# A nanobody against a halobacterial output domain

The binder covered a patch of the target where a helical face lay beside a β-strand, bordered by short loops. The target was a halobacterial output domain-containing protein from Natrialbaceae, possibly just one domain of it. All structures and binding effects here were inferred by computation, and none was observed experimentally.

Target sequence: MHPALATALDRIAARKGCAPTALPPLYEAVDPEALAAVLESNPDVTVRFEYAGYRVVLGPGPDEVGVIDSRG

Starting nanobody sequence: QVQLVESGGGLVQAGGSLRLSCAASGFTGRIEEVYWYRQAPGKEREWVAAINMGSGSTRYADSVKGRFTISRDNAKNTVYLQMNSLKPEDTAVYYCNVDVPGRGGYTEAYWGQGTQVTVSA

Here is the predicted structure of the unmutated complex.
């Protein structure tokens, strides 16, 4: 799993008060392999998707990880 | 060519108002959501507000609720941030950021160059 994505999942689990393994299946929100390929091929890219009630923001660069409440 | 242009920043006294604009051009896909972020010197970039360009639904960070209003003009692909009751802690470079549909259930995001807002005590 791409490190930025793993970080995002850890943060979401912490905010929900659960183990990362209790989160909804990631593949229902994104294709993790396609996402990793985009992040690895272009250091200037930012990727966003909705997951588990959050907006996940990855990039630019491997250390940029954001988790934003996407709903009210 | 894709362009995002923020404008409307400036210097204002505490309690004053500014209106920022984010004009988007050159996008071939539909812009889904537009965000305002800000970054003060020495701090991490902070989300401020969002608007869904389709539904018009808006969201705000707690630090700006009741003071800032995000709005849109879909005909111009332009988003505004009305900032009232400004405080020195609102001093930052404000960036607009747009989401465009990508592949695999994710979006690609584009950033503007930023516009400086300075609030003096």
């Amino acid at each position: 799993m791409h490190p930025a994505l793993a970080t995002a999942l850890d943060r979401i689990a912490a905010r929900k008060g659960c183990a990362p393994t209790a989160l909804p299946p990631l593949y229902e929100a994104v294709d993790p392999e396609a996402l990793a390929a985009v992040l690895e091929s272009n250091p200037d890219v930012t990727v966003r998707f909705e997951y588990a009630g959050y907006r996940v923001v990855l990039g630019p660069g491997p250390d940029e990880v954001g988790v934003i409440d996407s709903r009210g | 060519q894709v362009q995002l242009v923020e404008s409307g920043g400036g210097l204002v006294q505490a309690g004053g108002s500014l209106r920022l604009s984010c004009a988007a051009s050159g996008f071939t896909g539909r812009i889904e959501e537009v965000y305002w972020y800000r970054q003060a010197p020495g701090k991490e970039r902070e989300w401020v507000a969002a608007i869904n360009m389709g539904s018009g639904s808006t969201r705000y960070a707690d630090s700006v609720k009741g003071r800032f209003t995000i709005s849109r003009d879909n005909a111009k692909n332009t988003v505004y941030l009305q900032m009232n009751s400004l405080k020195p802690e609102d001093t930052a470079v404000y960036y607009c950021n747009v989401d465009v549909p990508g592949r695999g259930g994710y979006t690609e995001a584009y950033w503007g160059q930023g516009t400086q807002v300075t609030v003096s005590a």

Residues are numbered sequentially along each chain, without an antibody numbering scheme.

## CDR3 along the target strand

The first step made the CDR3 edit T107→I, which was expected to weaken binding relative to the starting design. T107 had paired backbone to backbone with target R48 and made a further hydrogen bond to that residue's backbone. Isoleucine lacks a hydroxyl, which may have mattered in this setting, but the variant had no reliable pose to inspect.

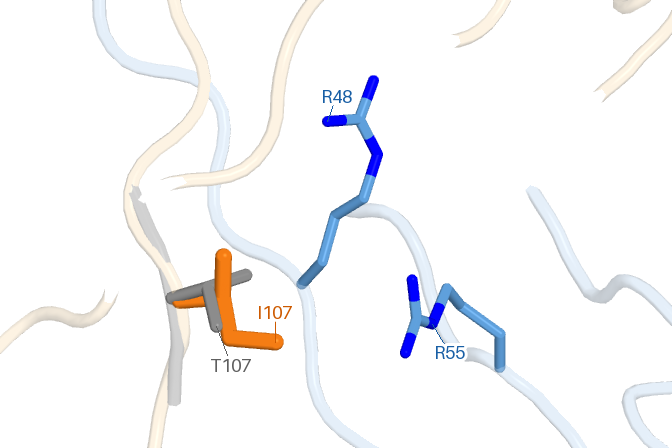
T107→I beside target R48 and R55, with the old side chain gray, the new one orange and target residues blue. Here and below, any dashes link polar atoms that lie close in one sampled model; the text counts only contacts that most of the models share.

A109→S placed below the starting design in predicted binding. A109 had hydrogen-bonded to target T46 through the backbone and packed against it. Serine could in principle do both, so these contacts did not explain why the model became uncertain.

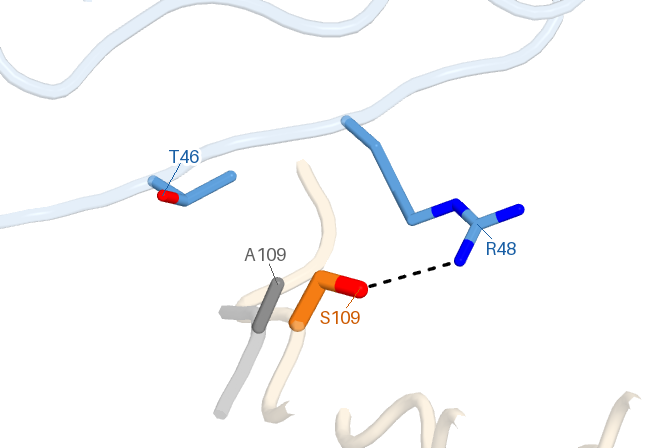
A109→S near target T46 and R48.

In silico, D99→S lowered affinity. The binder's D99 had rested against target R48 and formed salt bridges with R48 and R55. A neutral serine cannot offset those positive charges, a plausible reason why no dependable pose emerged.

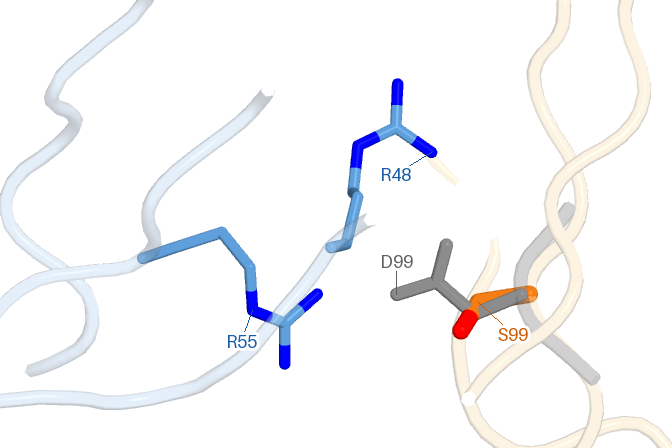
D99→S laid onto the earlier pose, with target R48 and R55.

## The CDR3 loop between helix and strand

G104→E/A109→L was predicted to make the nanobody bind worse. G104 had made a backbone hydrogen bond with target D31, so glutamate would bring like charges together, while leucine would add bulk beside target T46. Either could have unsettled the pose.

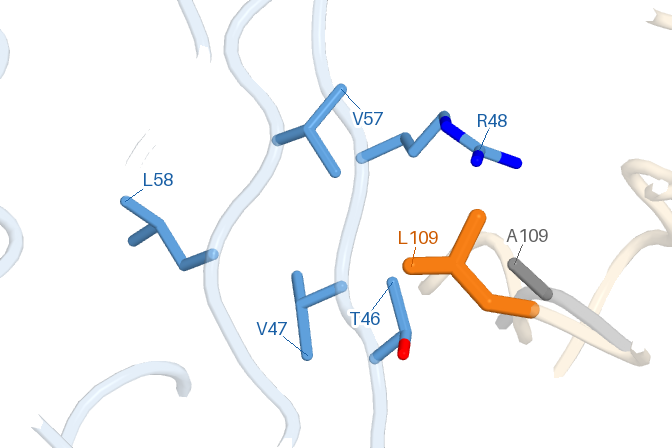
A109→L laid onto the earlier pose, near target T46, V47 and R48.

With G105→I, binding was expected to decrease. The glycine had only grazed target A29, V30 and F49, and the variant could not be placed with confidence. A β-branched residue may have restricted the loop's backbone.

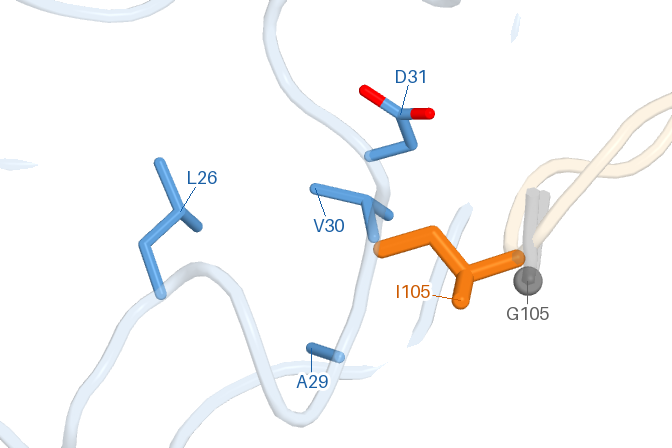
G105→I laid onto the earlier pose, near target A29, V30 and D31.

Y106→F/T107→I/E108→A ranked above the starting design in predicted binding and became the best design so far. Y106 had packed against target V38, V47 and F49. F106 kept those partners and reached A34 and L35, a nonpolar pocket that would seem to suit a ring without a hydroxyl. I107 retained the backbone pairing with target R48 and now packed against it too. E108 had brushed target T46, whereas A108 lay lightly against V38, V45, T46 and V47.

The pose also shifted. Binder Y110 gained packing on target N42 and V45, while binder E33 and Y35 lost their bonds to target R55, and Y35 left R48. No single edit could take the credit, and T107→I, unfavorable alone, was acceptable in this company. All three were carried forward.

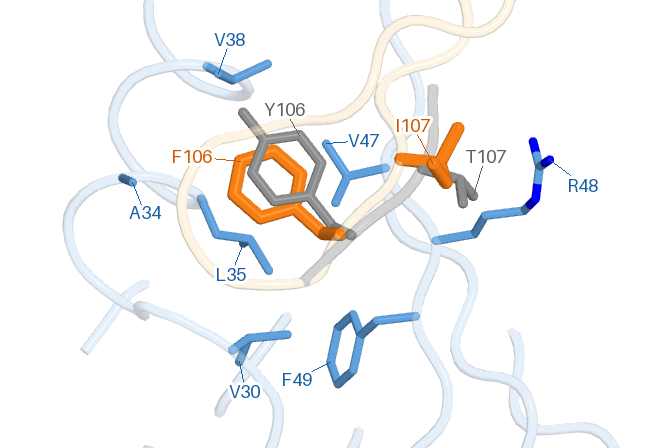
Y106→F/T107→I among target A34, L35, V38, V47, R48 and F49.

R103→W/G105→L sharply lowered computed affinity against the new best design. R103 had lightly touched target D31 and A34, and G105 had also made only glancing contact. No credible pose remained, perhaps because the positive charge near D31 was gone or the loop had changed shape.

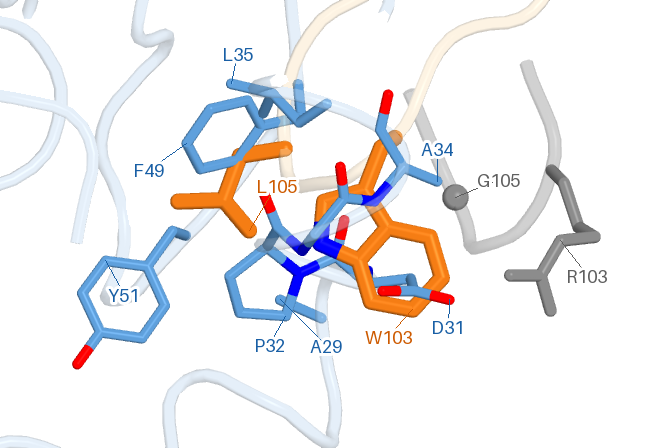
R103→W/G105→L laid onto the earlier pose, near target A29, D31 and A34.

G104→D/F106→Y/Y110→F was predicted to bind far worse. It put an acid beside target D31, returned a hydroxyl to the nonpolar pocket and removed one from the ring lying on target N42 and V45. Without a settled pose, these effects could not be separated.

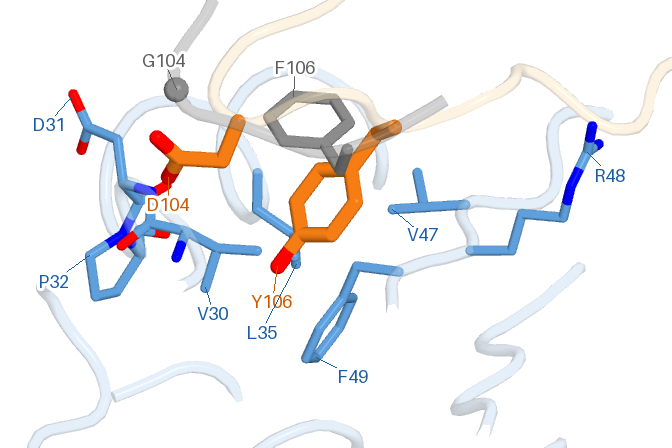
G104→D/F106→Y laid onto the earlier pose, near target D31, L35, V47 and F49.

After G105→R/F106→Y/I107→L, binding was expected to fall steeply, and the binder's placement was unresolved. Arginine added charge near the nonpolar target A29 and V30, tyrosine made the pocket ring more polar, and leucine reshaped the side chain against target R48. Any of these might have contributed.

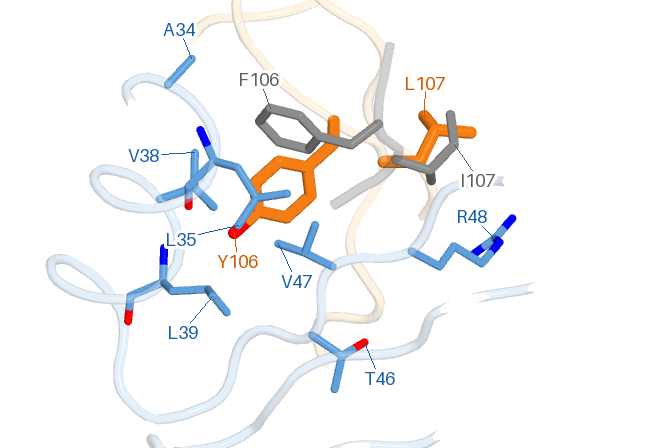
F106→Y/I107→L laid onto the earlier pose, near target L35, V38, V47 and R48.

G104→Y/I107→Y/Y110→N fell far below the best design so far in predicted binding. Large rings replaced the residues whose backbones had bonded to target D31 and R48, and asparagine offered less surface for target N42 and V45. Crowding and lost packing were both possible, though the model was too uncertain to show either.

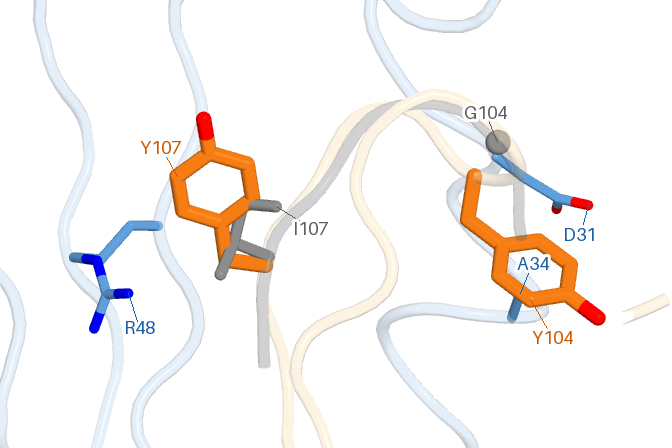
G104→Y/I107→Y near target D31, A34 and R48.

In silico, F106→W/I107→T greatly reduced affinity and left no trustworthy pose. Tryptophan may have been too large for the pocket that phenylalanine had filled, and threonine offered less nonpolar surface to target R48.

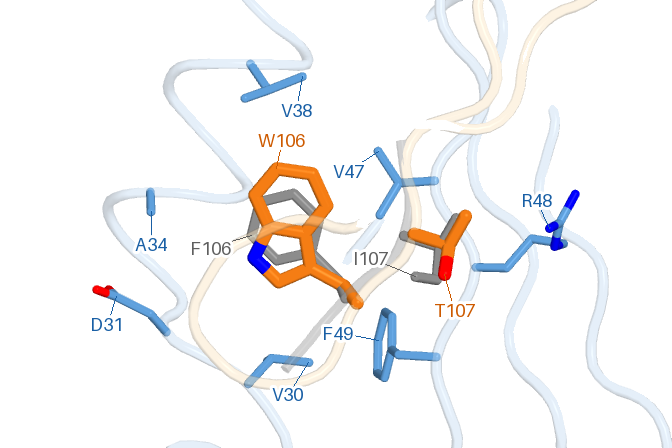
F106→W/I107→T near target A34, V38, V47, R48 and F49.

G105→F left predicted binding about the same and was not kept. Where glycine had skimmed target A29, V30 and F49, the ring packed on A29. The position could therefore hold a large side chain, and size alone did not explain the earlier results there.

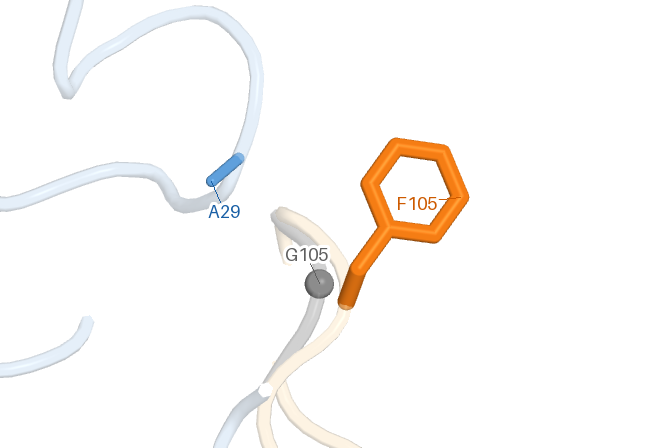
G105→F beside target A29.

## The strand edge and the flanks of CDR3

When A109→S was tried on the best design so far, binding was expected to increase greatly, and the edit was carried forward. Both alanine and serine made the same backbone hydrogen bond to target T46, so the contacts did not explain the gain. The same edit had been unfavorable in the starting design, which suggested that its value depended on the changed neighbors or the shifted pose.

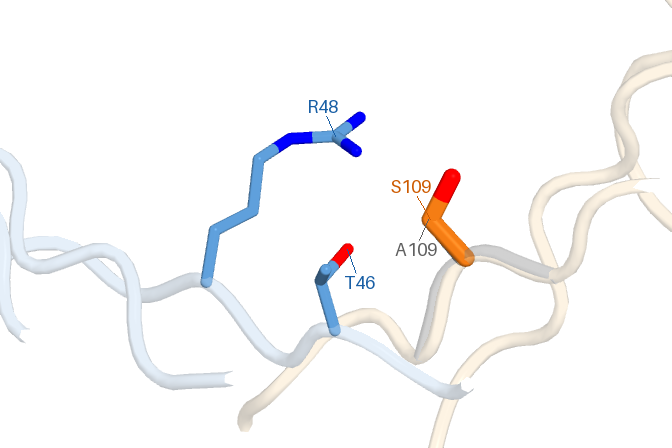
A109→S beside target T46 and R48.

R103→G/G105→M/I107→N ranked far below this serine-containing design in predicted binding, with no well-defined pose. It removed the charge near target D31, added a flexible side chain near A29 and made the residue packed against R48 polar. The loss could not be assigned to one edit.

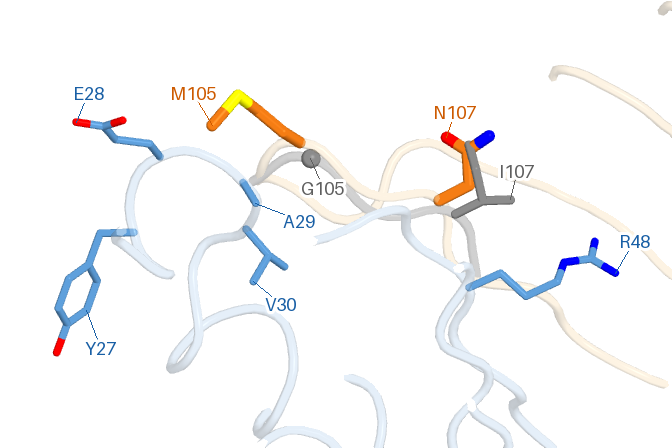
G105→M/I107→N near target A29, V30 and R48.

G29→S/V100→A/A108→E markedly lowered computed affinity. Binder positions 29 and 100 had no lasting target contact before or after. E108 packed on target V38, where alanine had lightly touched V38 and the strand. A charge against this nonpolar surface may have been costly, although the other edits could have acted through loop shape.

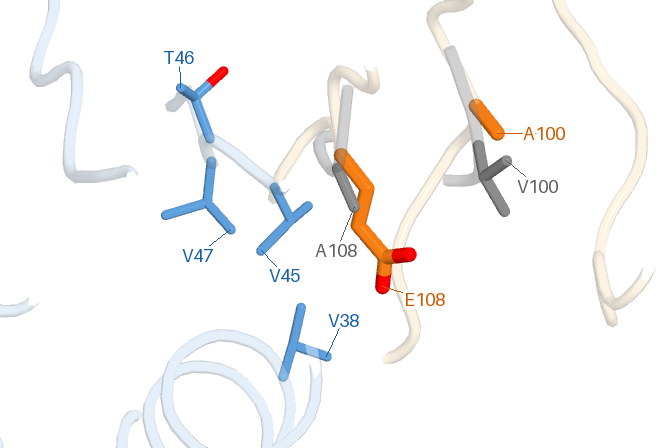
V100→A/A108→E, with target V38, V45, T46 and V47.

R103→Y/G104→L/I107→L was predicted to make a much weaker binder, and the complex could not be modelled reliably. Like every other replacement of G104, this one came with further edits. A need for glycine at the backbone bond to target D31 thus remained an inference.

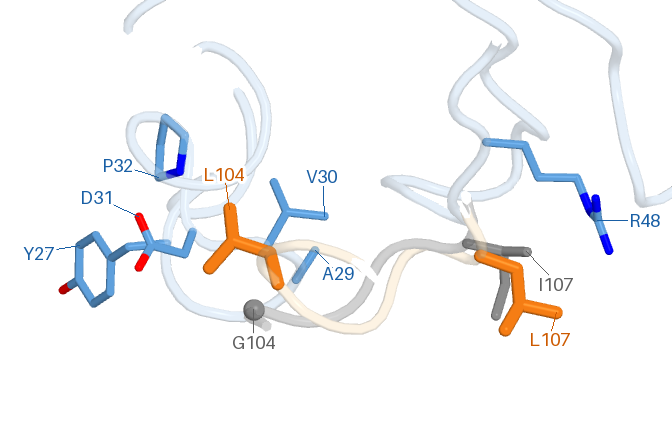
G104→L/I107→L laid onto the earlier pose, near target V30, D31 and R48.

## CDR1 and the base of CDR3

With the CDR1 edits G29→T/V34→T, binding was expected to increase, and the variant became the best design so far. Neither binder position touched the target consistently, before or after. Any benefit was presumably indirect, perhaps through support of the binding loops.

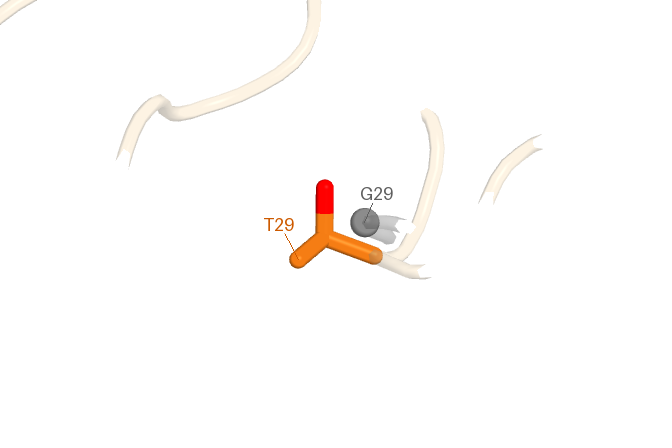
G29→T, with no target residue close enough to be drawn.

E33→V/D99→E/V100→I placed far below that design in predicted binding. E99 kept the salt bridge that D99 had made with target R48, and binder positions 33 and 100 stayed out of steady contact. The contacts gave no explanation, but keeping the charge pair was evidently not enough.

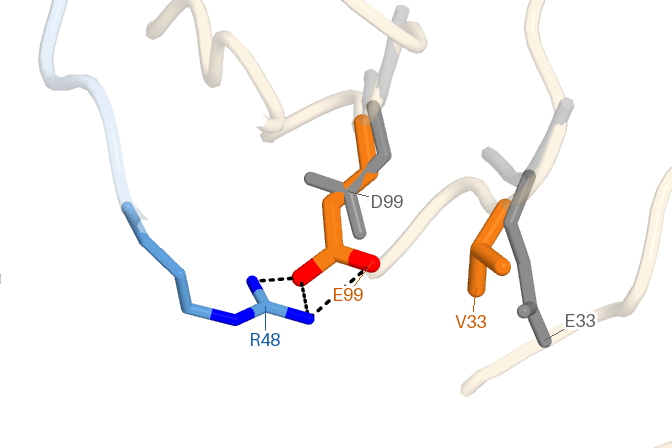
E33→V/D99→E, with target R48.

## The whole interface

The best design overall carried G29→T/V34→T/Y106→F/T107→I/E108→A/A109→S. It was predicted to bind far better than the start, with moderate confidence in the modelled interface.

Final nanobody sequence: QVQLVESGGGLVQAGGSLRLSCAASGFTTRIEETYWYRQAPGKEREWVAAINMGSGSTRYADSVKGRFTISRDNAKNTVYLQMNSLKPEDTAVYYCNVDVPGRGGFIASYWGQGTQVTVSA

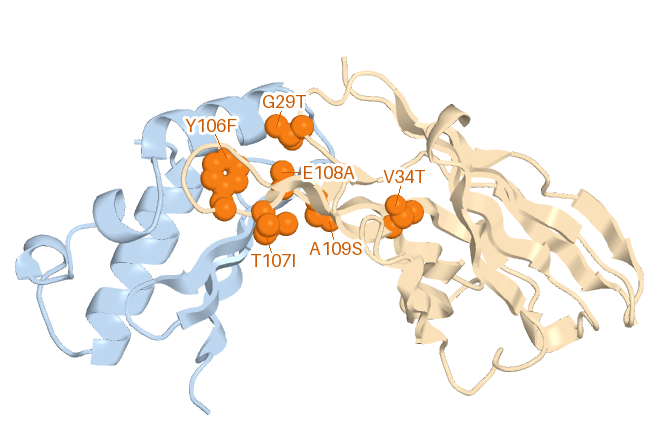
The final complex, with the target pale blue, the binder pale orange and side chains that differ from the start as orange spheres.

The predictions favored an interface carried by CDR3. At its center, binder F106 filled the nonpolar pocket of target A34, L35, V38, V47 and F49. Binder I107 and S109 paired their backbones with target R48 and T46, with isoleucine also packing on R48 and a small alanine between them at 108. Around this core, the favored binder residues were aspartate at 99 for the salt bridge to target R48, glycine at 104 against target D31, and tyrosine at 110 on target N42 and V45.

The predictions argued against removing the charge at 99. More tentatively, since these edits came in groups, they disfavored replacing R103, G104 or Y110, putting a larger or more polar ring at 106, substituting I107, or restoring an acid at 108. Phenylalanine at 105 brought no gain. The preferences for I107 and S109 appeared only in the reworked loop, so the predictions favored keeping residues 106 to 109 together.